The target is a DUF1822 family protein from Cyanophyceae.

Target sequence: MNLIVKDIDLLKNIQPEAVANYLINQGWQQQRRIESQAIIWVKNAIESSNFTLVLPLHPEVSDFPITMNLLVENLAKIEEKSQLEIIQKLITNLPNLEVQGLIIEIKSPQGDPLSGEITLMGVVINKLKKIEIELFDRDYILAIKAYQERLPVSCSGDLVKENNSFVLKNISGFKLLNL

Starting binder sequence: MSEEEKEVIEQVKVLTEFFRQFKKRGLINQGKYEEFKILYAEWSEKISKYSSPESRRAAKEFTEALAEVEEVVNQ

Here is the predicted structure of the unmutated complex.
């Protein structure tokens, strides 16, 4: 699947360090650094030619999304996967995300301050994901109500991948989707 | 049944509830419906691999839930 304009905003948020970690885990090696601008990566193909990728290092420069898109496109071809599948593997931190969903689990609370972890089944980048959220005080109480009444909820925060799960941090705007 | 099939059935049931709760609460608009169609296409294909009575029932409820959402949008 080819990327569209809204996917460019997602590309801006792909962290170069997360991509580097992914490439290491997939057997890529750093070949060369282009000053502070980029890193050239190589992967030896079994009995054939090498693959190369260019990893941009500065999200703030104007061509970063274009260069990152090329990296994603090449990875998708090499791994025989869609570009969306590759993006999903590369995102480890997506700031200021609004998530809507249903609470499927509430864990036992901690008291003073009152807090508890919930599991939200929500949609991220057109995929259903389990998202762990720690809520405090009023928000935790509202989450209990939403869970019991099967009310959809909305919450904003920074989506971070930790230990093979997704966590929403720096929570704001937790609310029941009133109806 | 396999653990994979159980997991797929669970996800489809959650999505079915997701569609129906959004409908019940008046949260369906054209954008939400488009999002739900993308999810439906993915998970209806995943569950189509299985033929157990439970998987077939879950798939039927899932299809009905999307149709219910579509009816709201087309009003």
């Amino acid at each position: 699947m080819n990327l569209i304009v809204k996917d460019i905003d997602l590309l801006k948020n792909i962290q170069p360090e997360a991509v580097a970690n992914y490439l290491i885990n997939q057997g890529w090696q750093q070949q060369r650094r282009i000053e502070s601008q980029a890193i050239i990566w190589v992967k030896n193909a079994i009995e054939s030619s090498n693959f190369t990728l260019v990893l941009p290092l500065h999200p703030e420069v104007s061509d970063f999304p274009i260069t990152m898109n090329l990296l994603v496109e090449n990875l998708a071809k090499i791994e025989e996967k869609s570009q969306l599948e590759i993006i999903q593997k590369l995102i480890t931190n997506l700031p200021n995300l609004e998530v809507q969903g249903l609470i499927i689990e509430i864990k036992s609370p901690q008291g003073d301050p009152l807090s508890g972890e919930i599991t939200l089944m929500g949609v991220v980048i057109n995929k259903l994901k389990k998202i762990e959220i720690e809520l405090f005080d009023r928000d935790y109480i509202l989450a209990i109500k939403a869970y019991q009444e099967r009310l959809p909820v909305s919450c904003s925060g920074d989506l971070v991948k930790e230990n093979n799960s997704f966590v929403l941090k720096n929570i704001s705007g937790f609310k029941l989707l009133n109806l | 049944m396999s653990e994979e099939e159980k997991e797929v059935i669970e996800q489809v049931k959650v999505l079915t509830e997701f569609f129906r709760q959004f409908k019940k609460r008046g949260l369906i608009n054209q954008g939400k419906y488009e999002e739900f169609k993308i999810l439906y296409a993915e998970w209806s294909e995943k569950i189509s691999k299985y033929s157990s009575p439970e998987s077939r029932r879950a798939a039927k409820e899932f299809t009905e839930a999307l149709a219910e959402v579509e009816e709201v949008v087309n009003q």

All structures and binding effects described here are computed predictions, and none is an experimental measurement.

## Trial 1

We begin with four binder substitutions, L15->V, Q21->K, L27->K and K32->E, and predicted affinity is far lower. In the parent sequence, L15 rests against target L128, Q21 against L102, R150 and P152, and L27 against P152 and L177, while K32 hydrogen-bonds to Q100. The variant has no reliable placement on the target. A lysine beside target R150 may be repelled, but we cannot separate the four effects.

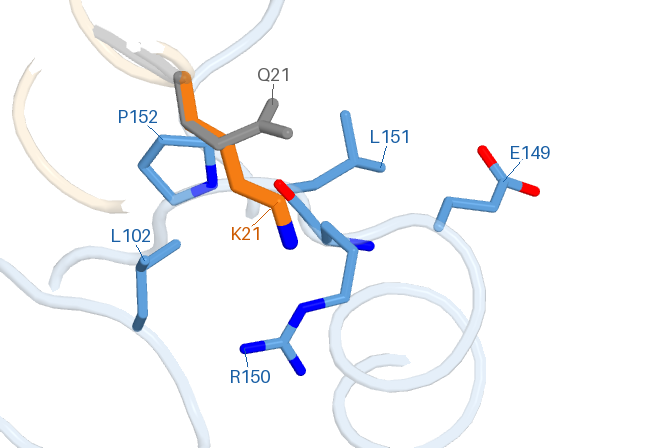
Q21->K near target L102, R150 and P152, overlaid on the earlier pose, with the old side chain gray, the new one orange and target residues blue. These views use one predicted model apiece and draw its polar contacts as dashes; some don't hold up in repeat predictions, and the text doesn't count them.

## Trial 2

L39->S, in the binder's second helix, brings a large predicted loss. Leucine lies against target K127, whereas serine only grazes N126, K127 and L128. A lysine's long carbon chain offers a greasy surface, which a small polar residue probably cannot cover. Binder F18 picks up target L128, evidently without making up the difference.

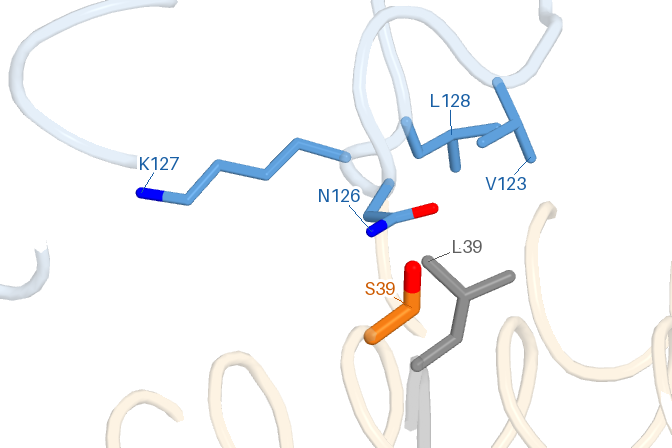
L39->S beside target N126, K127 and L128.

## Trial 3

With V14->T, Q21->K, L39->Q and E42->A, the binder is predicted to bind much worse. In the parent sequence, V14 touches target M121, Q21 sits by R150, and L39 and E42 both meet K127, the glutamate through a salt bridge. The variant's position is too uncertain to read contacts from. Changing both partners of K127 is a plausible cause, though Q21->K is again present.

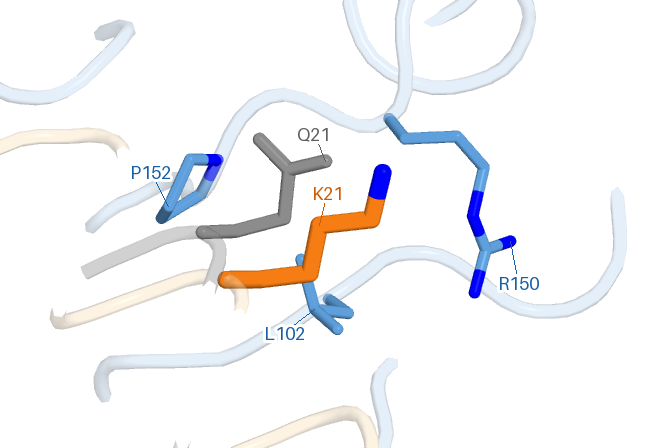
Q21->K with target L102, R150 and P152.

## Trial 4

Next come L15->D, E17->W, F18->L and I38->Y, and the predicted loss is again large. No dependable binding arrangement emerges. Binder position 15 now offers a charge where leucine met target L128, and position 17 gives up the acid that paired with R150. Position 18 loses the ring that covered G101, L102 and V123, and position 38 grows bulkier where it met N126. Any of these could contribute.

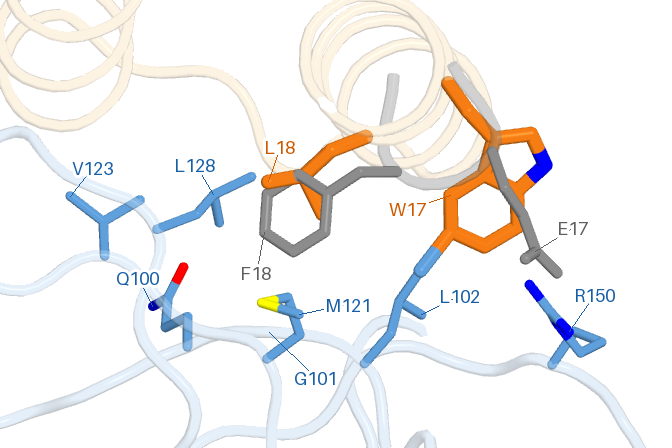
F18->L and E17->W near target G101, L102, V123 and R150.

## Trial 5

V14->T alone leaves predicted affinity about the same. Threonine has nearly the shape of valine and keeps the contact with target M121, while binder Q11 gains one with L128. This suggests that the loss in trial 3 depends on its other substitutions. The parent sequence keeps valine.

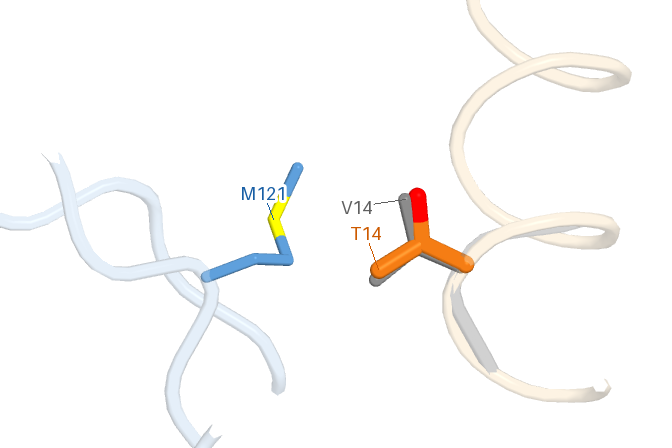
V14->T against target M121, with the old binder overlaid on the new pose.

## Trial 6

For K32->V, predicted affinity is far lower. The lysine, in the second helix, donates a hydrogen bond to target Q100. Valine is short and has no side-chain donor, and the variant cannot be placed with confidence. We may infer that this long polar contact helps position the binder, and that replacing K32 could also have mattered in trial 1.

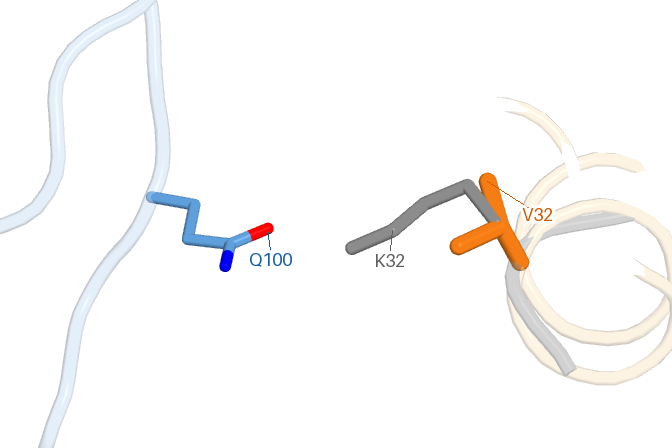
K32->V near target Q100, with the variant overlaid on the earlier pose.

## Trial 7

The combination of V14->A, E17->D, R25->L and L39->A is predicted to bind far worse. Binder R25 normally hydrogen-bonds to the backbone of target E149 and lies along L151 and P152, and a leucine side chain cannot make that bond. The other substitutions shorten the residues facing M121, R150 and K127. With no trustworthy model of the complex, the cause stays open, although shrinking L39 was already costly in trial 2.

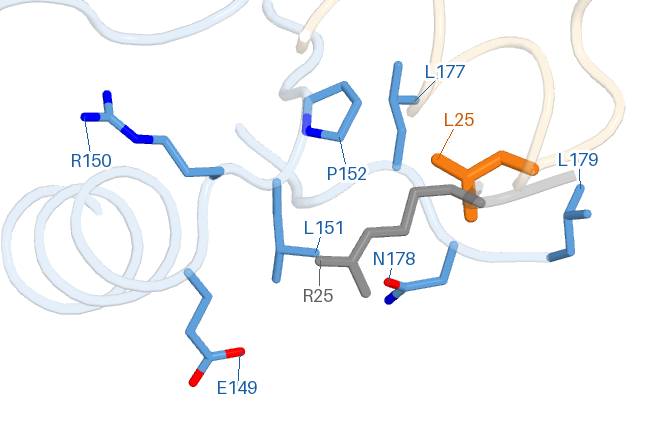
R25->L near target E149, L151 and P152.

## Trial 8

F22->L, in the first helix, gives a predicted gain and becomes the parent sequence. Phenylalanine touches target P152 and L177, while leucine keeps only P152. Further back along the helix, binder Q11 now meets M121 and L128, and V14 reaches L102. The smaller residue may let the helix settle more closely onto this hydrophobic patch. The gain comes even though E17 and Q21 give up interactions with target R150, and R25 loses its bond to E149.

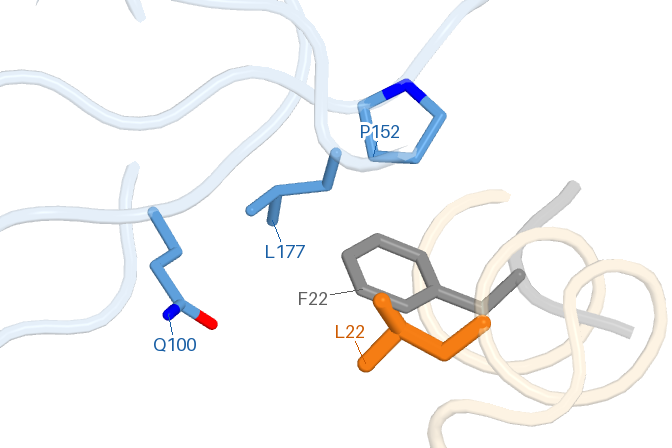
F22->L with target Q100, P152 and L177.

## Trial 9

With F18->Y, predicted affinity is essentially unchanged. The ring still covers target Q100, G101, L102 and P152, and tyrosine adds a hydrogen bond to Q100 while losing V123. Binder E17 regains its salt bridge to R150, but Q21 loses a hydrogen bond to that residue's backbone. These exchanges seem to cancel, and the substitution is not kept.

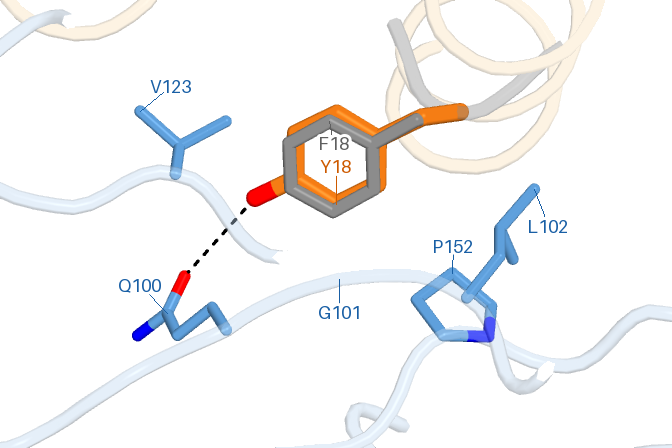
F18->Y among target Q100, G101, L102, V123 and P152.

## Trial 10

Here F18->Y joins L22->H, W43->N and F62->L, and predicted affinity is higher. All four pass into the parent sequence. Binder Y18 lies over target G101, L102 and V123, and H22 keeps the contact with P152. W43 only brushed L128, and neither N43 nor position 62, in the third helix, holds a lasting target contact.

Around target R150, binder E17 forms its salt bridge and Q21 trades a backbone hydrogen bond for packing. R25 leaves P152, and E35 slips away from V123. The contacts do not single out a cause, but tyrosine alone was neutral, so the gain probably needs at least one of the other substitutions.

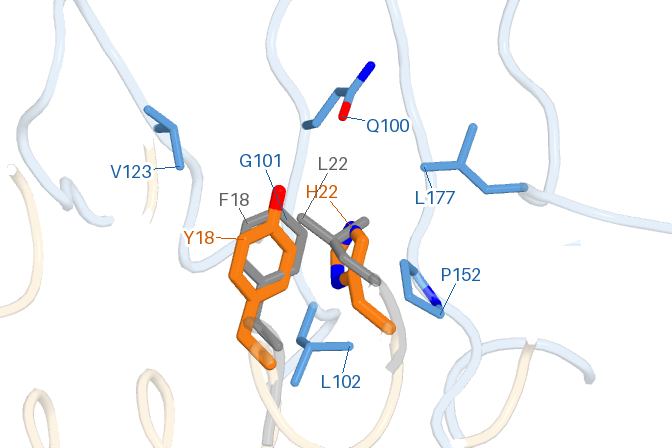
F18->Y and L22->H near target G101, L102, V123 and P152.

## Trial 11

R25->E, L27->N, L39->H and E42->W together produce a large predicted loss. The binder adopts a different pose, with H39 against target V54 and L70, and W42 against F51, N74 and I78 and hydrogen-bonded to the T52 backbone. Positions 25 and 27, which held the region of target E149, L151 and N178, no longer touch the target consistently. The new contacts appear to be a poor exchange for those and for the hold on K127.

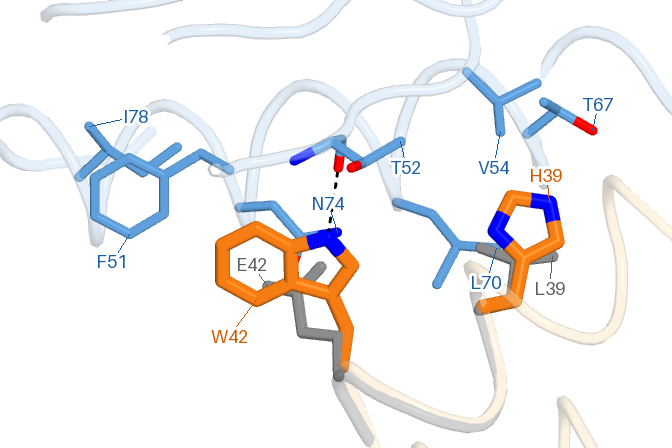
E42->W and L39->H near target F51, V54, L70, N74 and I78, with the old binder overlaid on the new pose.

## Trial 12

E42->D makes no real difference to predicted affinity. Aspartate is one carbon shorter, yet it keeps both the packing and the salt bridge with target K127, perhaps because the flexible lysine can adjust. Glutamate stays in the parent sequence.

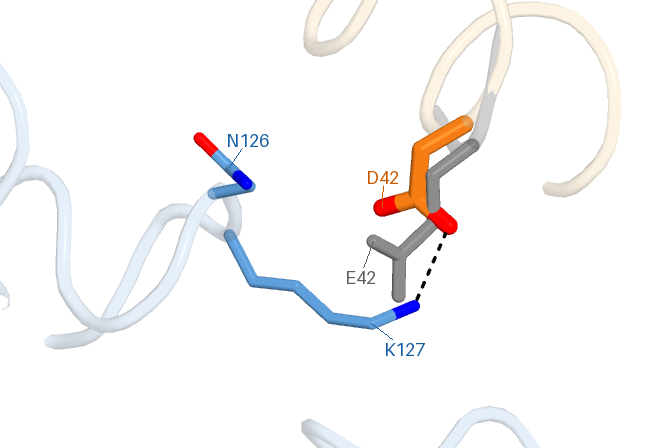
E42->D beside target N126 and K127.

## Trial 13

After E45->G, the binder is predicted to bind about as well as before. Neither residue at this second-helix position stays in touch with the target, though binder Y18 adds a contact with Q100. Glycine generally destabilizes helices, but no cost shows here. The substitution is not carried forward.

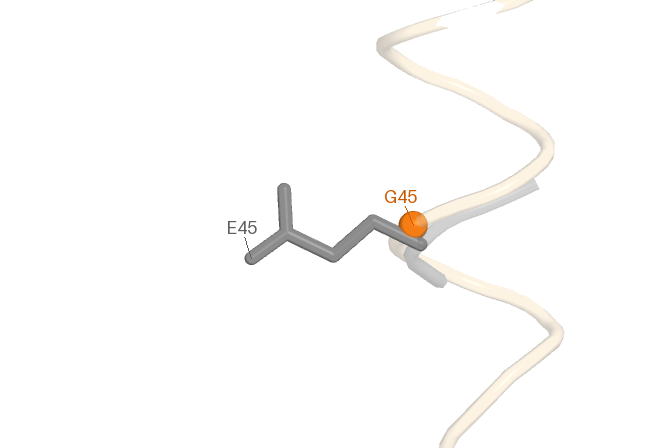
E45->G, with no target residue close enough to be drawn.

## Trial 14

Predicted affinity is lower with E10->I, E17->Q, L27->M and E42->H. Binder positions 10, 17 and 42 lose their salt bridges to target K130, R150 and K127, respectively. Some contact survives: Q17 hydrogen-bonds to R150, H42 leans on K127, and binder E7 takes over at K130. In the loop, M27 adds target L177 to its contact with N178, while R25 loses its bond to E149. Removing acids from opposite a basic surface is a likely explanation, though no substitution is isolated.

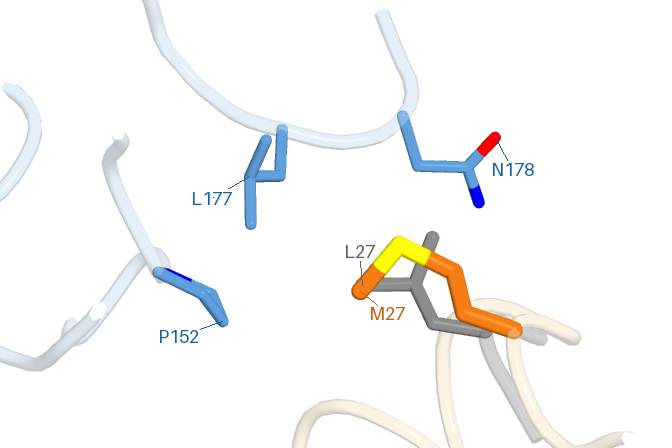
L27->M near target P152, L177 and N178.

## Trial 15

The single substitution E35->Y is predicted to bind much worse. Glutamate, in the second helix, hardly reaches target V123, and tyrosine presses against it. But binder Y18 then loses V123, despite gaining a hydrogen bond to Q100, and L39 loses K127. The bulky ring seems to win its contact by displacing more valuable ones.

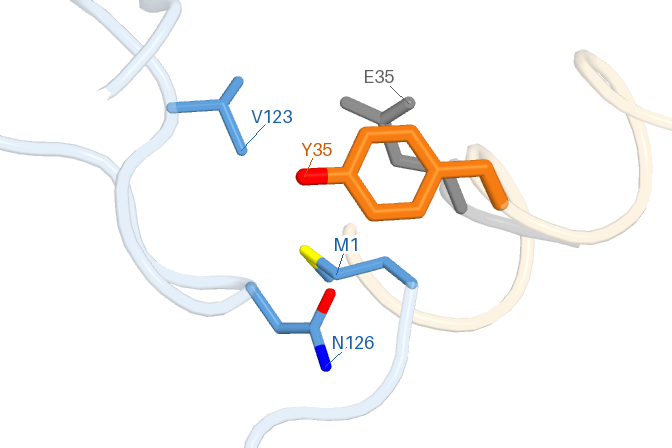
E35->Y beside target V123 and N126.

## Trial 16

V14->A, Y18->F, H22->L and I38->A lead to a predicted loss. Binder V14 spans target L102, I104 and M121, whereas alanine reaches only M121, and A38 gives up the contact with N126. F18 adds Q100 and P152, L22 stays on P152, and R25 and E35 regain P152 and V123. The alanines may leave gaps, but positions 18 and 22 also undo part of trial 10, so the cause is uncertain.

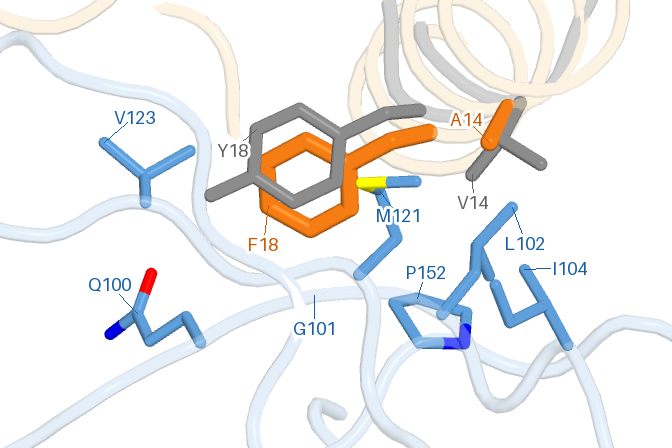
Y18->F and V14->A near target L102, I104, M121 and V123, with the old binder overlaid on the new pose.

## Trial 17

With E35->Q, predicted affinity holds level, and the parent sequence stands. Like glutamate, glutamine only skims target V123, and it also brushes N126. The charge appears dispensable, which suggests that tyrosine's bulk was the problem in trial 15.

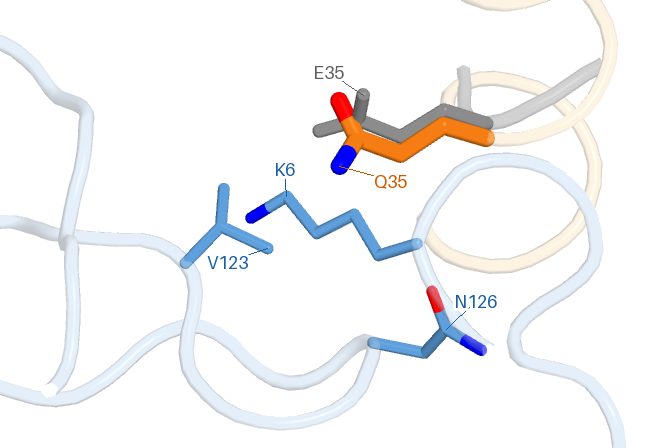
E35->Q near target V123 and N126.

## What the predictions favor

The best design comes from trial 10 and is predicted to bind far better than the start, with a confidently modelled interface. Relative to the start, it carries F18->Y, F22->H, W43->N and F62->L.

Final binder sequence: MSEEEKEVIEQVKVLTEYFRQHKKRGLINQGKYEEFKILYAENSEKISKYSSPESRRAAKELTEALAEVEEVVNQ

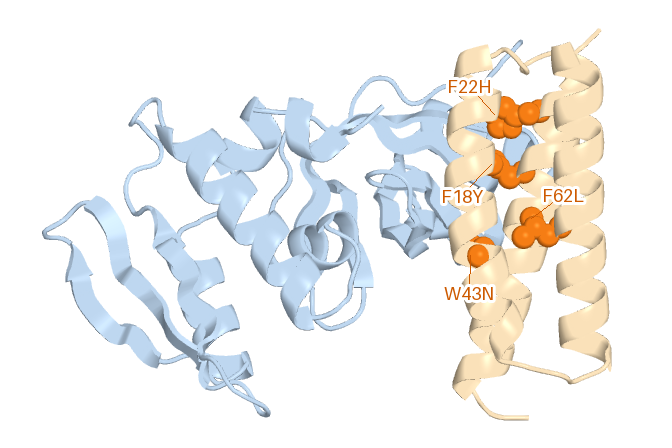
The whole final complex, with the target pale blue, the binder pale orange and side chains that differ from the start as orange spheres.

The predictions favor a first helix that covers the target's hydrophobic strands. Binder Q11, V14 and L15 cover the patch formed by L102, I104, M121 and L128, and an aromatic residue at 18 lies over G101, L102 and V123. Position 22 faces P152 and does better with something smaller than phenylalanine: leucine, or histidine in the final combination.

In the second helix, the strongest evidence supports leucine at 39 against target K127 and lysine at 32 reaching Q100. Around this core, the favored design pairs acids at 10, 17 and 42 with target K130, R150 and K127, and either acid serves at 42. It also keeps Q21 by R150, R25 bonded to the E149 backbone, L27 on N178 and I38 on N126, although these were only changed in groups.

The predictions argue against a small polar residue at 39, a short nonpolar one at 32 and a bulky ring at 35, where glutamate or glutamine fits. They also caution against removing several salt bridges at once, or accepting a new contact at the expense of those that hold both helices in place.